Researcher: The target is a DUF3256 family protein from Bacteroidales, possibly just one domain of it: MRKLIYIITFSILSISMASAQNIIEVINTMPNTIITNLDAAQKDLLISNPDDTTGITISLDRYGELKRLAMTADFIAIKTSDAGSTQIKLLPLINDSKIICVVKTVYDSQKKVSDSQMQFYTTKWMPIPGTDLFPKVTKEWFIKPDVDRNSQDFINAYAAIDMDPVMITLSSSDYNLSAQFMIKGYLSDEEYKKVQPYLIEEPKIFLWDRISYKSTDPK

The starting design is a 64-residue minibinder: MKYTKSELEKYIYKIAEELQEAIKNGGPPSPEDTFDVIKKFFPDADDKEVRYVLYYLFRFLLQN

Predicted structure:
């Protein structure tokens, strides 16, 4: 009787303190600061037909269109403009509560120029500082470990990298992400040839461990 | 480079104002639309200078 009462009380308390547990609840409570010009009827269309993989288009009337690119129980990817996308993922914590990860990406038509911004929120859409959840990605993550840092060629190449453009892709099927260094599209072909020998060109993979994103690099 | 980084960054706010209409859906404007506006402020900028402004402008717009 006490265990049953405790389970019922805990379930009622969990519902009273209920945070979004699936992507449908995430979208239903999403403020306009995340995706502007989206009303309740348009949100209903965005989350409709969850098994449809054909890319549902949502009219924003005079504000253009959204295209749903993917949706799962804990993930949605949306093309928000001709040059922009938004990815939203629920990430589990140790205690089975969740947080919201939002990645906004800009890209040109050839997808050579791209950059991403990542933000974290509680399931009530309160901002969380990301500094302890995802390591700051800089050019250092993409420099080969065995370069001669004292060579003049490296010093010049390193100085030519004065931007940290990174495209972040969230996995729809697990809690991983990839970070791809996008510097190539920001340099001339001539400059890139001088920088390229020192770069790790593969995407860097991070695993979510219920505390934070951790690099998968062997060391 | 035709401009200093300080000169390139000086007009980010004004460029963002000019792009306001392109930010209808809460996403950043296309690089193509942004490029034309950047060249209006920096007509002599080379491709790297334009891409530097584009990088800084997108980070400003994505954060705000």
């Amino acid at each position: 009787m006490r265990k049953l009462i405790y389970i019922i009380t805990f379930s009622i308390l969990s519902i009273s303190m209920a945070s979004a547990q699936n992507i449908i609840e995430v979208i239903n409570t999403m403020p306009n600061t995340i995706i502007t010009n989206l009303d309740a009827a348009q949100k209903d269309l965005l989350i409709s037909n969850p098994d449809d993989t054909t890319g549902i288009t949502i009219s924003l009337d005079r504000y253009g269109e959204l295209k749903r690119l993917a949706m799962t129980a804990d993930f949605i990817a949306i093309k928000t403009s001709d040059a922009g996308s938004t990815q939203i993922k629920l990430l589990p914590l140790i205690n089975d509560s969740k947080i919201i990860c939002v990645v906004k990406t800009v890209y040109d038509s050839q997808k050579k120029v791209s950059d991403s911004q990542m933000q974290f929120y509680t399931t009530k859409w309160m901002p969380i500082p990301g500094t302890d959840l995802f390591p700051k990605v800089t050019k250092e993550w993409f420099i080969k470990p065995d370069v001669d840092r004292n060579s003049q060629d490296f010093i010049n190449a390193y100085a030519a990298i004065d931007m940290d453009p990174v495209m972040i892709t969230l996995s729809s099927s697990d809690y991983n992400l990839s970070a791809q260094f996008m510097i190539k599209g920001y340099l001339s072909d001539e400059e890139y040839k001088k920088v390229q020998p020192y770069l790790i060109e593969e995407p860097k993979i991070f695993l979510w461990d219920r505390i934070s994103y951790k690099s998968t690099d062997p060391k | 480079m035709k401009y200093t980084k300080s000169e390139l960054e000086k007009y980010i706010y004004k460029i963002a104002e000019e792009l306001q209409e392109a930010i209808k859906n809460g996403g950043p404007p296309s690089p193509e639309d942004t490029f034309d506006v950047i060249k209006k402020f920096f007509p002599d900028a080379d491709d790297k200078e334009v891409r530097y402004v584009l990088y800084y402008l997108f980070r400003f717009l994505l954060q705000n």

How does it sit?

Modeller: The structures and binding effects here all come from computation, with nothing measured. The binder docks mainly through its third helix. At one end, its Lys48 pairs with target Glu191 and its Arg51 reaches target Gly185 and Tyr186. Binder Tyr52 and Tyr55 lie against target Met163, while binder Phe58, Arg59, Leu62 and Gln63 meet the target's strands. From the other helices, Lys5 pairs with target Asp162 and Pro31 rests near target Asp108.

Researcher: What does P31W do? The binder's proline, in helix 2, lies against target Tyr107 and Asp108.

Modeller: Predicted binding is essentially unchanged, so the starting design remains the reference, the best so far. The tryptophan keeps only Asp108, while binder Phe58 picks up target Tyr107 and Val113, and binder Leu62 reaches target Thr105. The gains and losses may simply cancel.

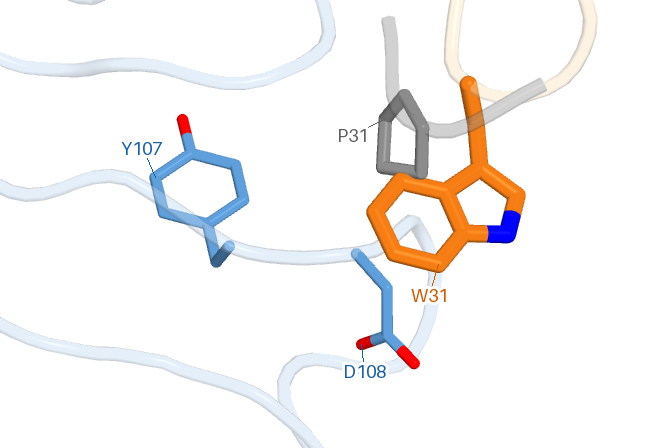
P31W beside target Tyr107 and Asp108, with the old side chain gray, the new one orange and target residues blue. Throughout, dashed lines are the polar contacts of just the one model drawn; some don't hold up in repeat predictions, and the text doesn't count them.

Researcher: And Q20R? Binder Gln20, in helix 1, has no lasting contact with the target.

Modeller: It is predicted to diminish binding, and the variant has no reliable docked position. The contacts don't explain why.

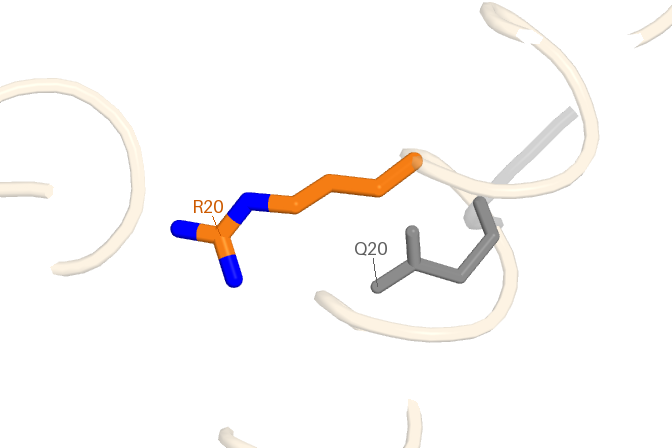
Q20R, with no target residue near enough to draw.

Researcher: Take K5V+Y55I+R59H. Binder Lys5 and Arg59 form salt bridges with target Asp162 and Asp115. Binder Tyr55 covers target Met163, Asp164, Pro165 and Tyr186, and like Arg59 it hydrogen-bonds to the Asp164 backbone.

Modeller: That is a large predicted loss, with no convincing placement. Valine and a mostly neutral histidine are poor partners for aspartates, and isoleucine lacks tyrosine's ring and hydroxyl. Any of these could be responsible.

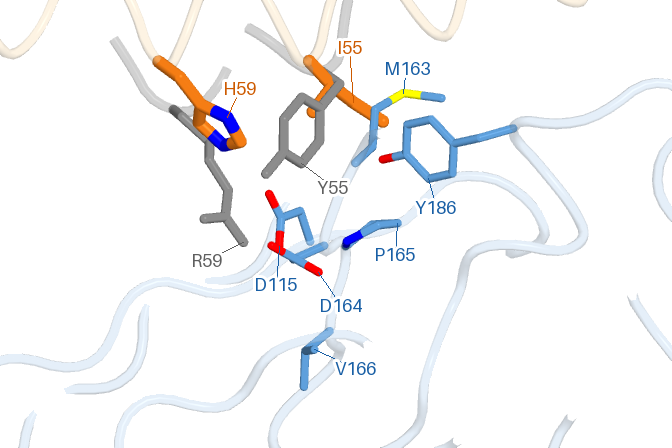
Y55I and R59H near target Asp115, Met163, Asp164 and Tyr186.

Researcher: What about P31E+R51H+F58I? Binder Pro31 touches target Tyr107 and Asp108, Arg51 bonds to the target's Gly185 backbone and leans on Tyr186, and Phe58 rests on target Val106.

Modeller: This is a much poorer predicted binder, and its docking is uncertain. Glutamate may be repelled by target Asp108, and histidine may fall short of Gly185, but the trial can't separate the mutations.

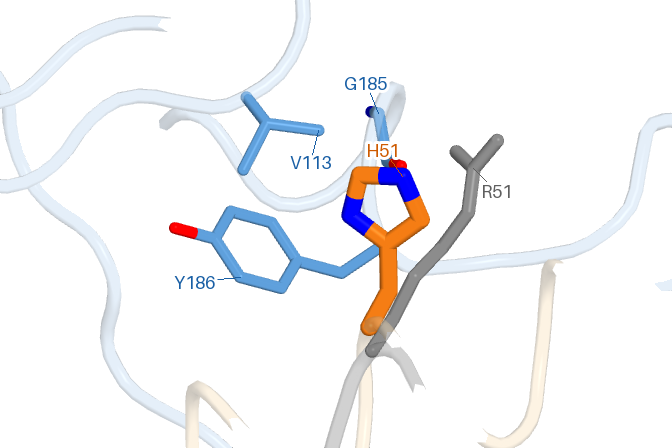
R51H near target Val113, Gly185 and Tyr186.

Researcher: How does G26Q+Y55K+F58D fare? Binder Gly26 is in a loop with no steady partner, Tyr55 fills the target's Met163 patch, and Phe58 meets target Val106.

Modeller: It is expected to be a far weaker binder, and no clear pose emerges. Two aromatic rings give way to charges on partly nonpolar surface, which is probably costly, though losing the flexible glycine could contribute.

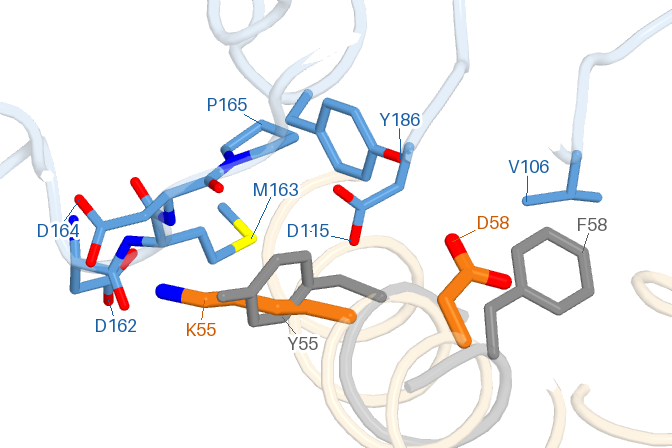
Y55K and F58D near target Val106, Asp115, Met163 and Tyr186.

Researcher: And F58H alone, at that same contact with target Val106?

Modeller: It is predicted to boost binding and becomes the reference. Histidine stays on Val106. Binder Lys48 trades packing against target Glu191 for Leu187, keeping its salt bridge and adding one to Asp162, and binder Asn25 reaches target Leu66. A smaller, more polar ring may suit a spot near target Asp115 and let the helix settle differently.

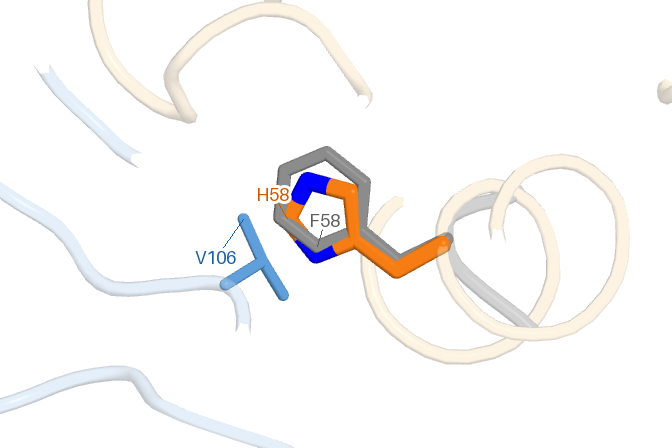
F58H beside target Val106.

Researcher: What happens with K5M+K48D? Both binder lysines pair with target Asp162, and Lys48 also engages target Glu191 and Leu187.

Modeller: Predicted binding drops sharply, and the complex has no dependable arrangement. The likely cause is electrostatic, since two positive charges leave an acidic patch and a negative one arrives.

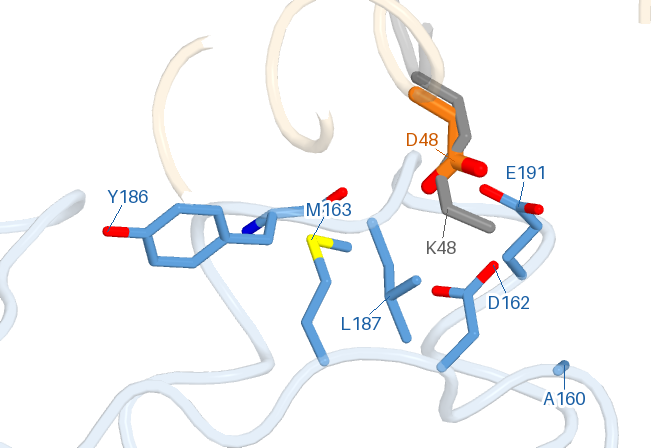
K48D near target Asp162, Leu187 and Glu191.

Researcher: Consider Y55A+R59Q+N64D. Binder Tyr55 now touches target Asp115 as well as its usual patch, Arg59 holds target Asp115 and the Asp164 backbone, and the terminal Asn64 grazes target Thr33 and Lys104.

Modeller: The predicted loss is large, and the binder's position is unresolved. Alanine would leave the tyrosine's space empty and glutamine cannot form a salt bridge, so I suspect those more than the peripheral mutation.

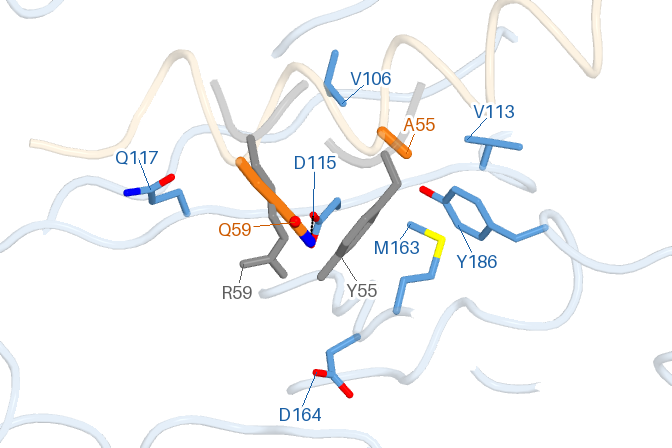
Y55A and R59Q near target Asp115, Met163, Asp164 and Tyr186.

Researcher: What of K48R? The binder's lysine bridges target Asp162 and Glu191 and lies against Leu187.

Modeller: That is a better predicted binder, and it takes over as the reference. Arginine keeps all those partners and also packs against Glu191. Its broad guanidinium group plausibly spans the acids more easily. Binder Pro28 and Leu62 gain target Ser81 and Val106 respectively, while binder Asn25 and Gly26 lose contacts.

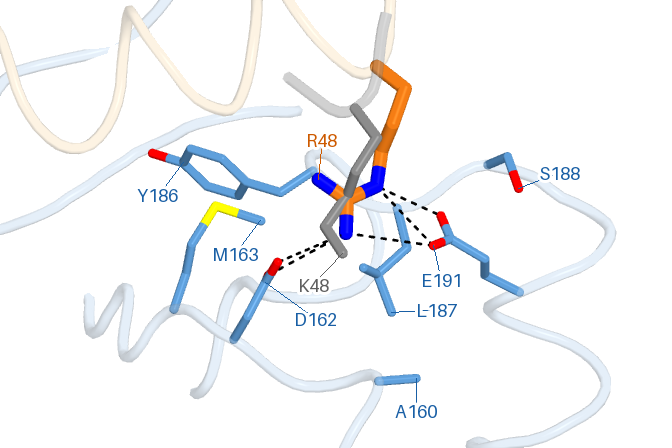
K48R among target Asp162, Leu187 and Glu191.

Researcher: And P29N+T34H? Neither binder Pro29, in a loop, nor Thr34, in helix 2, touches the target consistently.

Modeller: The pair gives a predicted gain and is carried forward. Asn29 brushes target Ser81, Asp82 and Ala83, and His34 brushes Ala83. Binder Pro31 gains target Asp82 and binder Leu62 adds Thr105 and Asp115, although Pro28 leaves Ser81. The new residues touch so lightly that the benefit may come from reseating their neighbours, and neither can be credited alone.

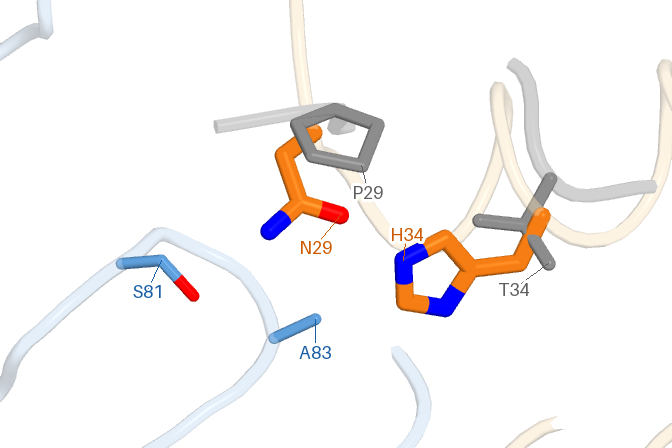
P29N and T34H near target Ser81 and Ala83.

Researcher: How about R51E+R59N+L62I? Binder Arg51 bonds to the target backbone at Gly185 and Leu187, Arg59 pairs with target Asp115, and Leu62 lies across target Lys104 to Val106 and Asp115 to Gln117.

Modeller: It is expected to bind far more weakly. The binder docks differently, with Glu51 at target Thr122 to Lys124, Asn59 just reaching target Asp132, and Ile62 on target Ile94 and Ile211. Glutamate cannot donate hydrogen bonds to backbone carbonyls and asparagine has no charge, so the original site probably loses its hold.

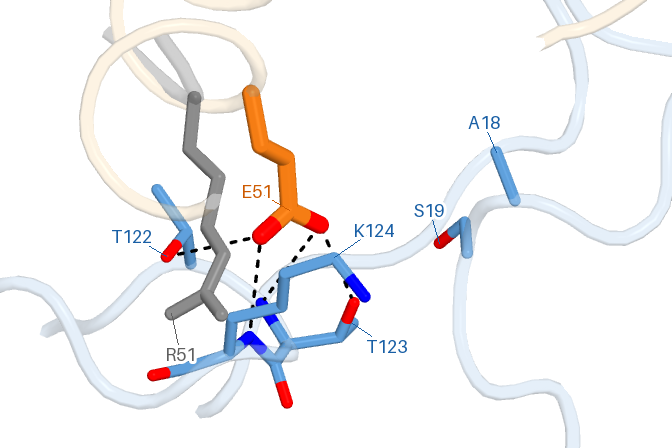
R51E near target Thr122, Thr123 and Lys124.

Researcher: What does P31G+Y52S do? Binder Pro31 sits on target Asp82, Ala83 and Asp108, and Tyr52 on target Asp162 and Met163.

Modeller: It is predicted to diminish binding greatly. Gly31 has no stable contact and Ser52 only skims Met163. Binder Lys5 loses its salt bridge and Arg51 its bond to target Leu187, though Arg48 gains one to the target's Tyr186 backbone. Both replacements seem too small to supply the lost packing.

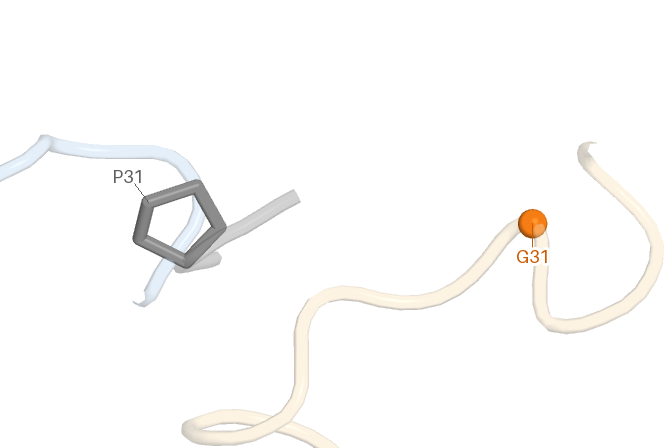
P31G, with no target residue within drawing range.

Researcher: Take R48K+L62A+N64A. Binder Arg48 spans target Asp162 and Glu191, Leu62 covers the target's strands, and Asn64 lightly touches target Thr33 and Lys104.

Modeller: This is a far poorer predicted binder, with no trustworthy pose. Earlier designs dock with Lys48, and Asn64 is marginal, so trimming the leucine is my main suspect, though it isn't isolated.

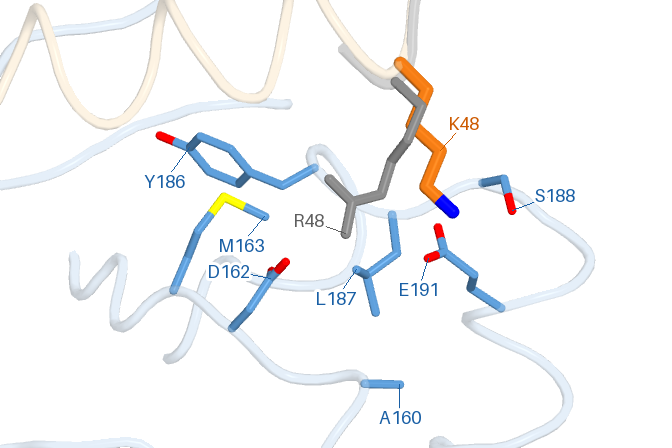
R48K near target Asp162, Leu187 and Glu191.

Researcher: And Y55L+R59K+L62Y? Binder Tyr55 occupies the target's Met163 patch, Arg59 pairs with target Asp115, and Leu62 nestles against the strands.

Modeller: A heavy loss is predicted, and the docking becomes ambiguous. Leucine at 55 gives up the ring and hydrogen bond, and tyrosine at 62 may be too bulky. Lysine preserves the charge, and its own effect can't be read here.

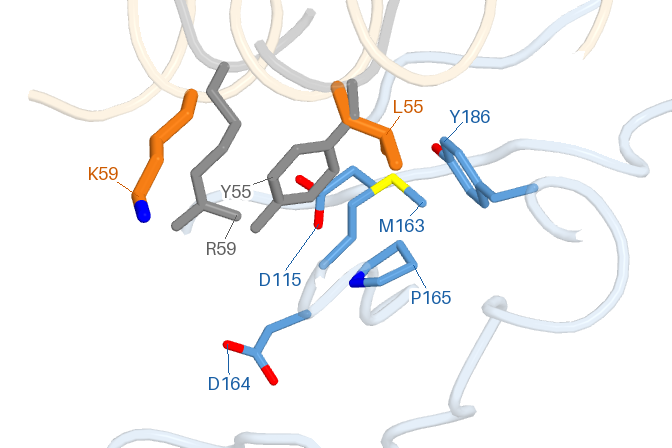
Y55L and R59K near target Asp115, Met163, Asp164 and Tyr186.

Researcher: What about K5A+R51E+Q63K? Binder Lys5 pairs with target Asp162, Arg51 holds target Gly185, Tyr186 and Leu187, and Gln63 grazes target Gln117.

Modeller: It is expected to be a weaker binder. The pose changes, leaving Ala5 without a partner, Glu51 at target Thr122 to Lys124, and Lys63 paired with target Asp132. Both variants with Glu51 move this way, suggesting that an acid there disfavors the original site, though other mutations accompany it each time.

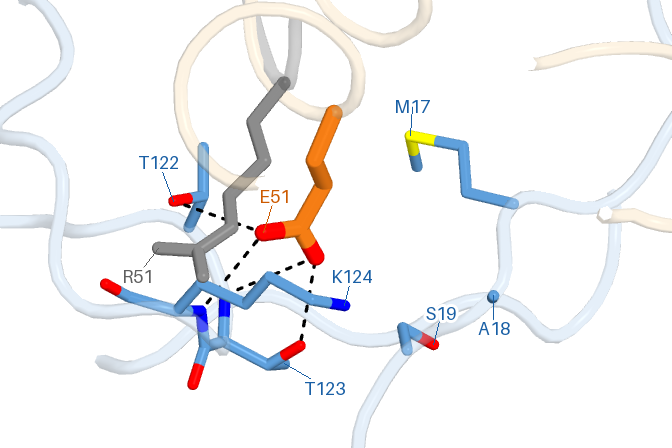
R51E near target Met17, Thr122, Thr123 and Lys124.

Researcher: How does Y55V+N64Q fare? Binder Tyr55 packs from target Met163 to Pro165 and on Tyr186, while Asn64 hardly reaches target Thr33 and Lys104.

Modeller: Predicted binding falls steeply, with no settled placement. The change at 64 is mild, which points toward Tyr55. Valine cannot cover the same surface or bond to the target's Asp164 backbone.

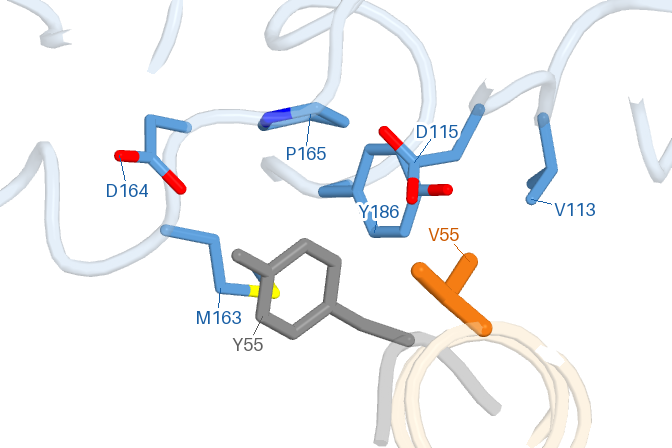
Y55V near target Met163, Asp164, Pro165 and Tyr186.

Researcher: Consider N25D+P31K+R59E. Binder Asn25 brushes the target's Arg62, Pro31 rests on target Asp82, Ala83 and Asp108, and Arg59 pairs with target Asp115.

Modeller: That is a large predicted loss. The binder shifts, with Asp25 out of contact, Lys31 only skimming Asp82, and Glu59 close to the like charge of Asp115. Binder Leu54 gains target Val113, but Arg48 loses its packing on target Glu191. Repulsion at 59 is a plausible contributor.

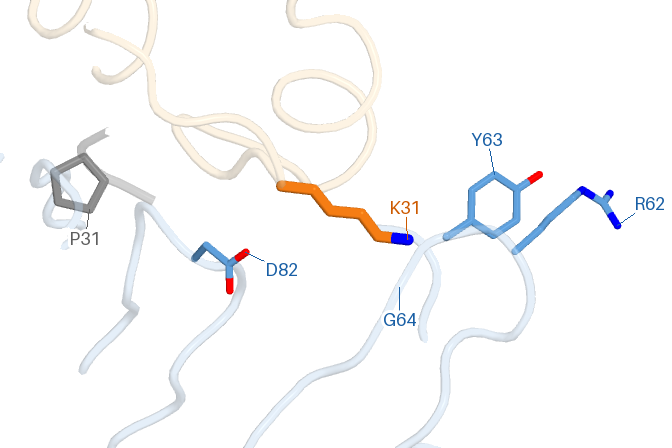
P31K near target Arg62, Tyr63 and Asp82.

Researcher: And I15M+R51K+R59K? Binder Ile15, in helix 1, has no regular target contact, Arg51 holds target Gly185, Tyr186 and Leu187, and Arg59 pairs with target Asp115.

Modeller: It is predicted to boost binding and becomes the reference. Met15 stays clear of the target. Lys51 keeps Gly185 and Tyr186 without the Leu187 bond, Lys59 both pairs with and packs against Asp115, and binder His58 gains target Tyr107. Slimmer side chains with the same charge may fit more closely, but the credit can't be divided.

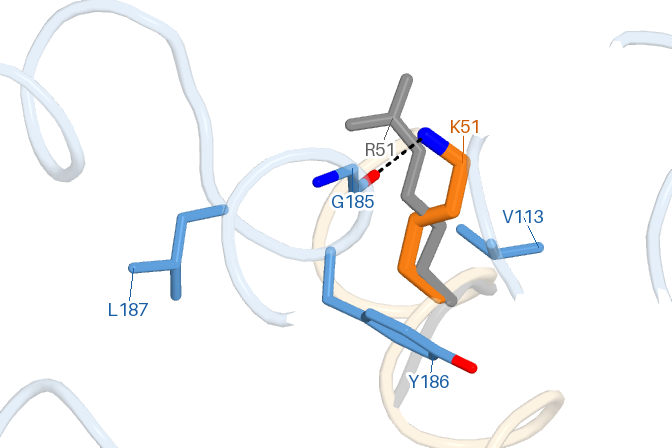
R51K beside target Gly185, Tyr186 and Leu187.

Researcher: Which design is best overall?

Modeller: That one, carrying I15M+P29N+T34H+K48R+R51K+F58H+R59K. It has a confidently modelled interface and is expected to be a much stronger binder than the starting design.

Its sequence is: MKYTKSELEKYIYKMAEELQEAIKNGGPNSPEDHFDVIKKFFPDADDREVKYVLYYLHKFLLQN

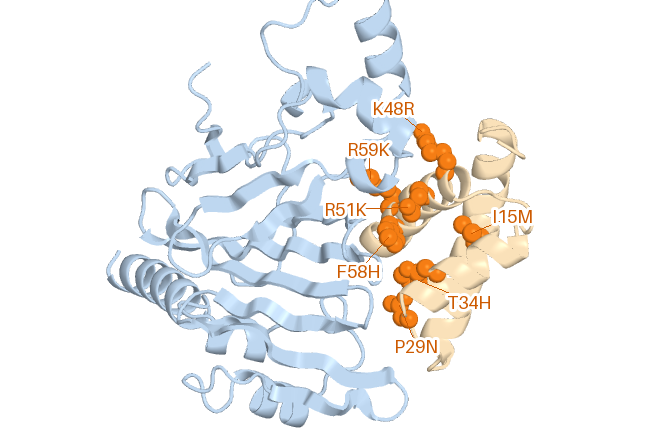
The whole final complex, with the target pale blue, the binder pale orange and side chains that differ from the start as orange spheres.

Researcher: So what does this target want from a binder?

Modeller: The predictions favor a helix that offers positive charges around a core of aromatic and aliphatic packing. On the binder, that means Arg48 between target Asp162 and Glu191, Lys5 at Asp162, and lysine or arginine at 51 and 59, facing the Gly185 backbone and Asp115 respectively.

For packing, they favor binder Tyr55 on the target's Met163 to Pro165 stretch and Tyr186, with Tyr52 alongside, histidine over phenylalanine at 58 against target Val106, and Leu62 across the strands. At the edge, binder Pro31 with Asn29 and His34 suits the target's Ser81 to Ala83 region.

They argue against acids at binder positions 48, 51 and 59, against replacing Tyr55, and against shrinking Tyr52 or Leu62. Those warnings come from combined mutations, so they are less certain for any single position than the preferences for Arg48 and His58.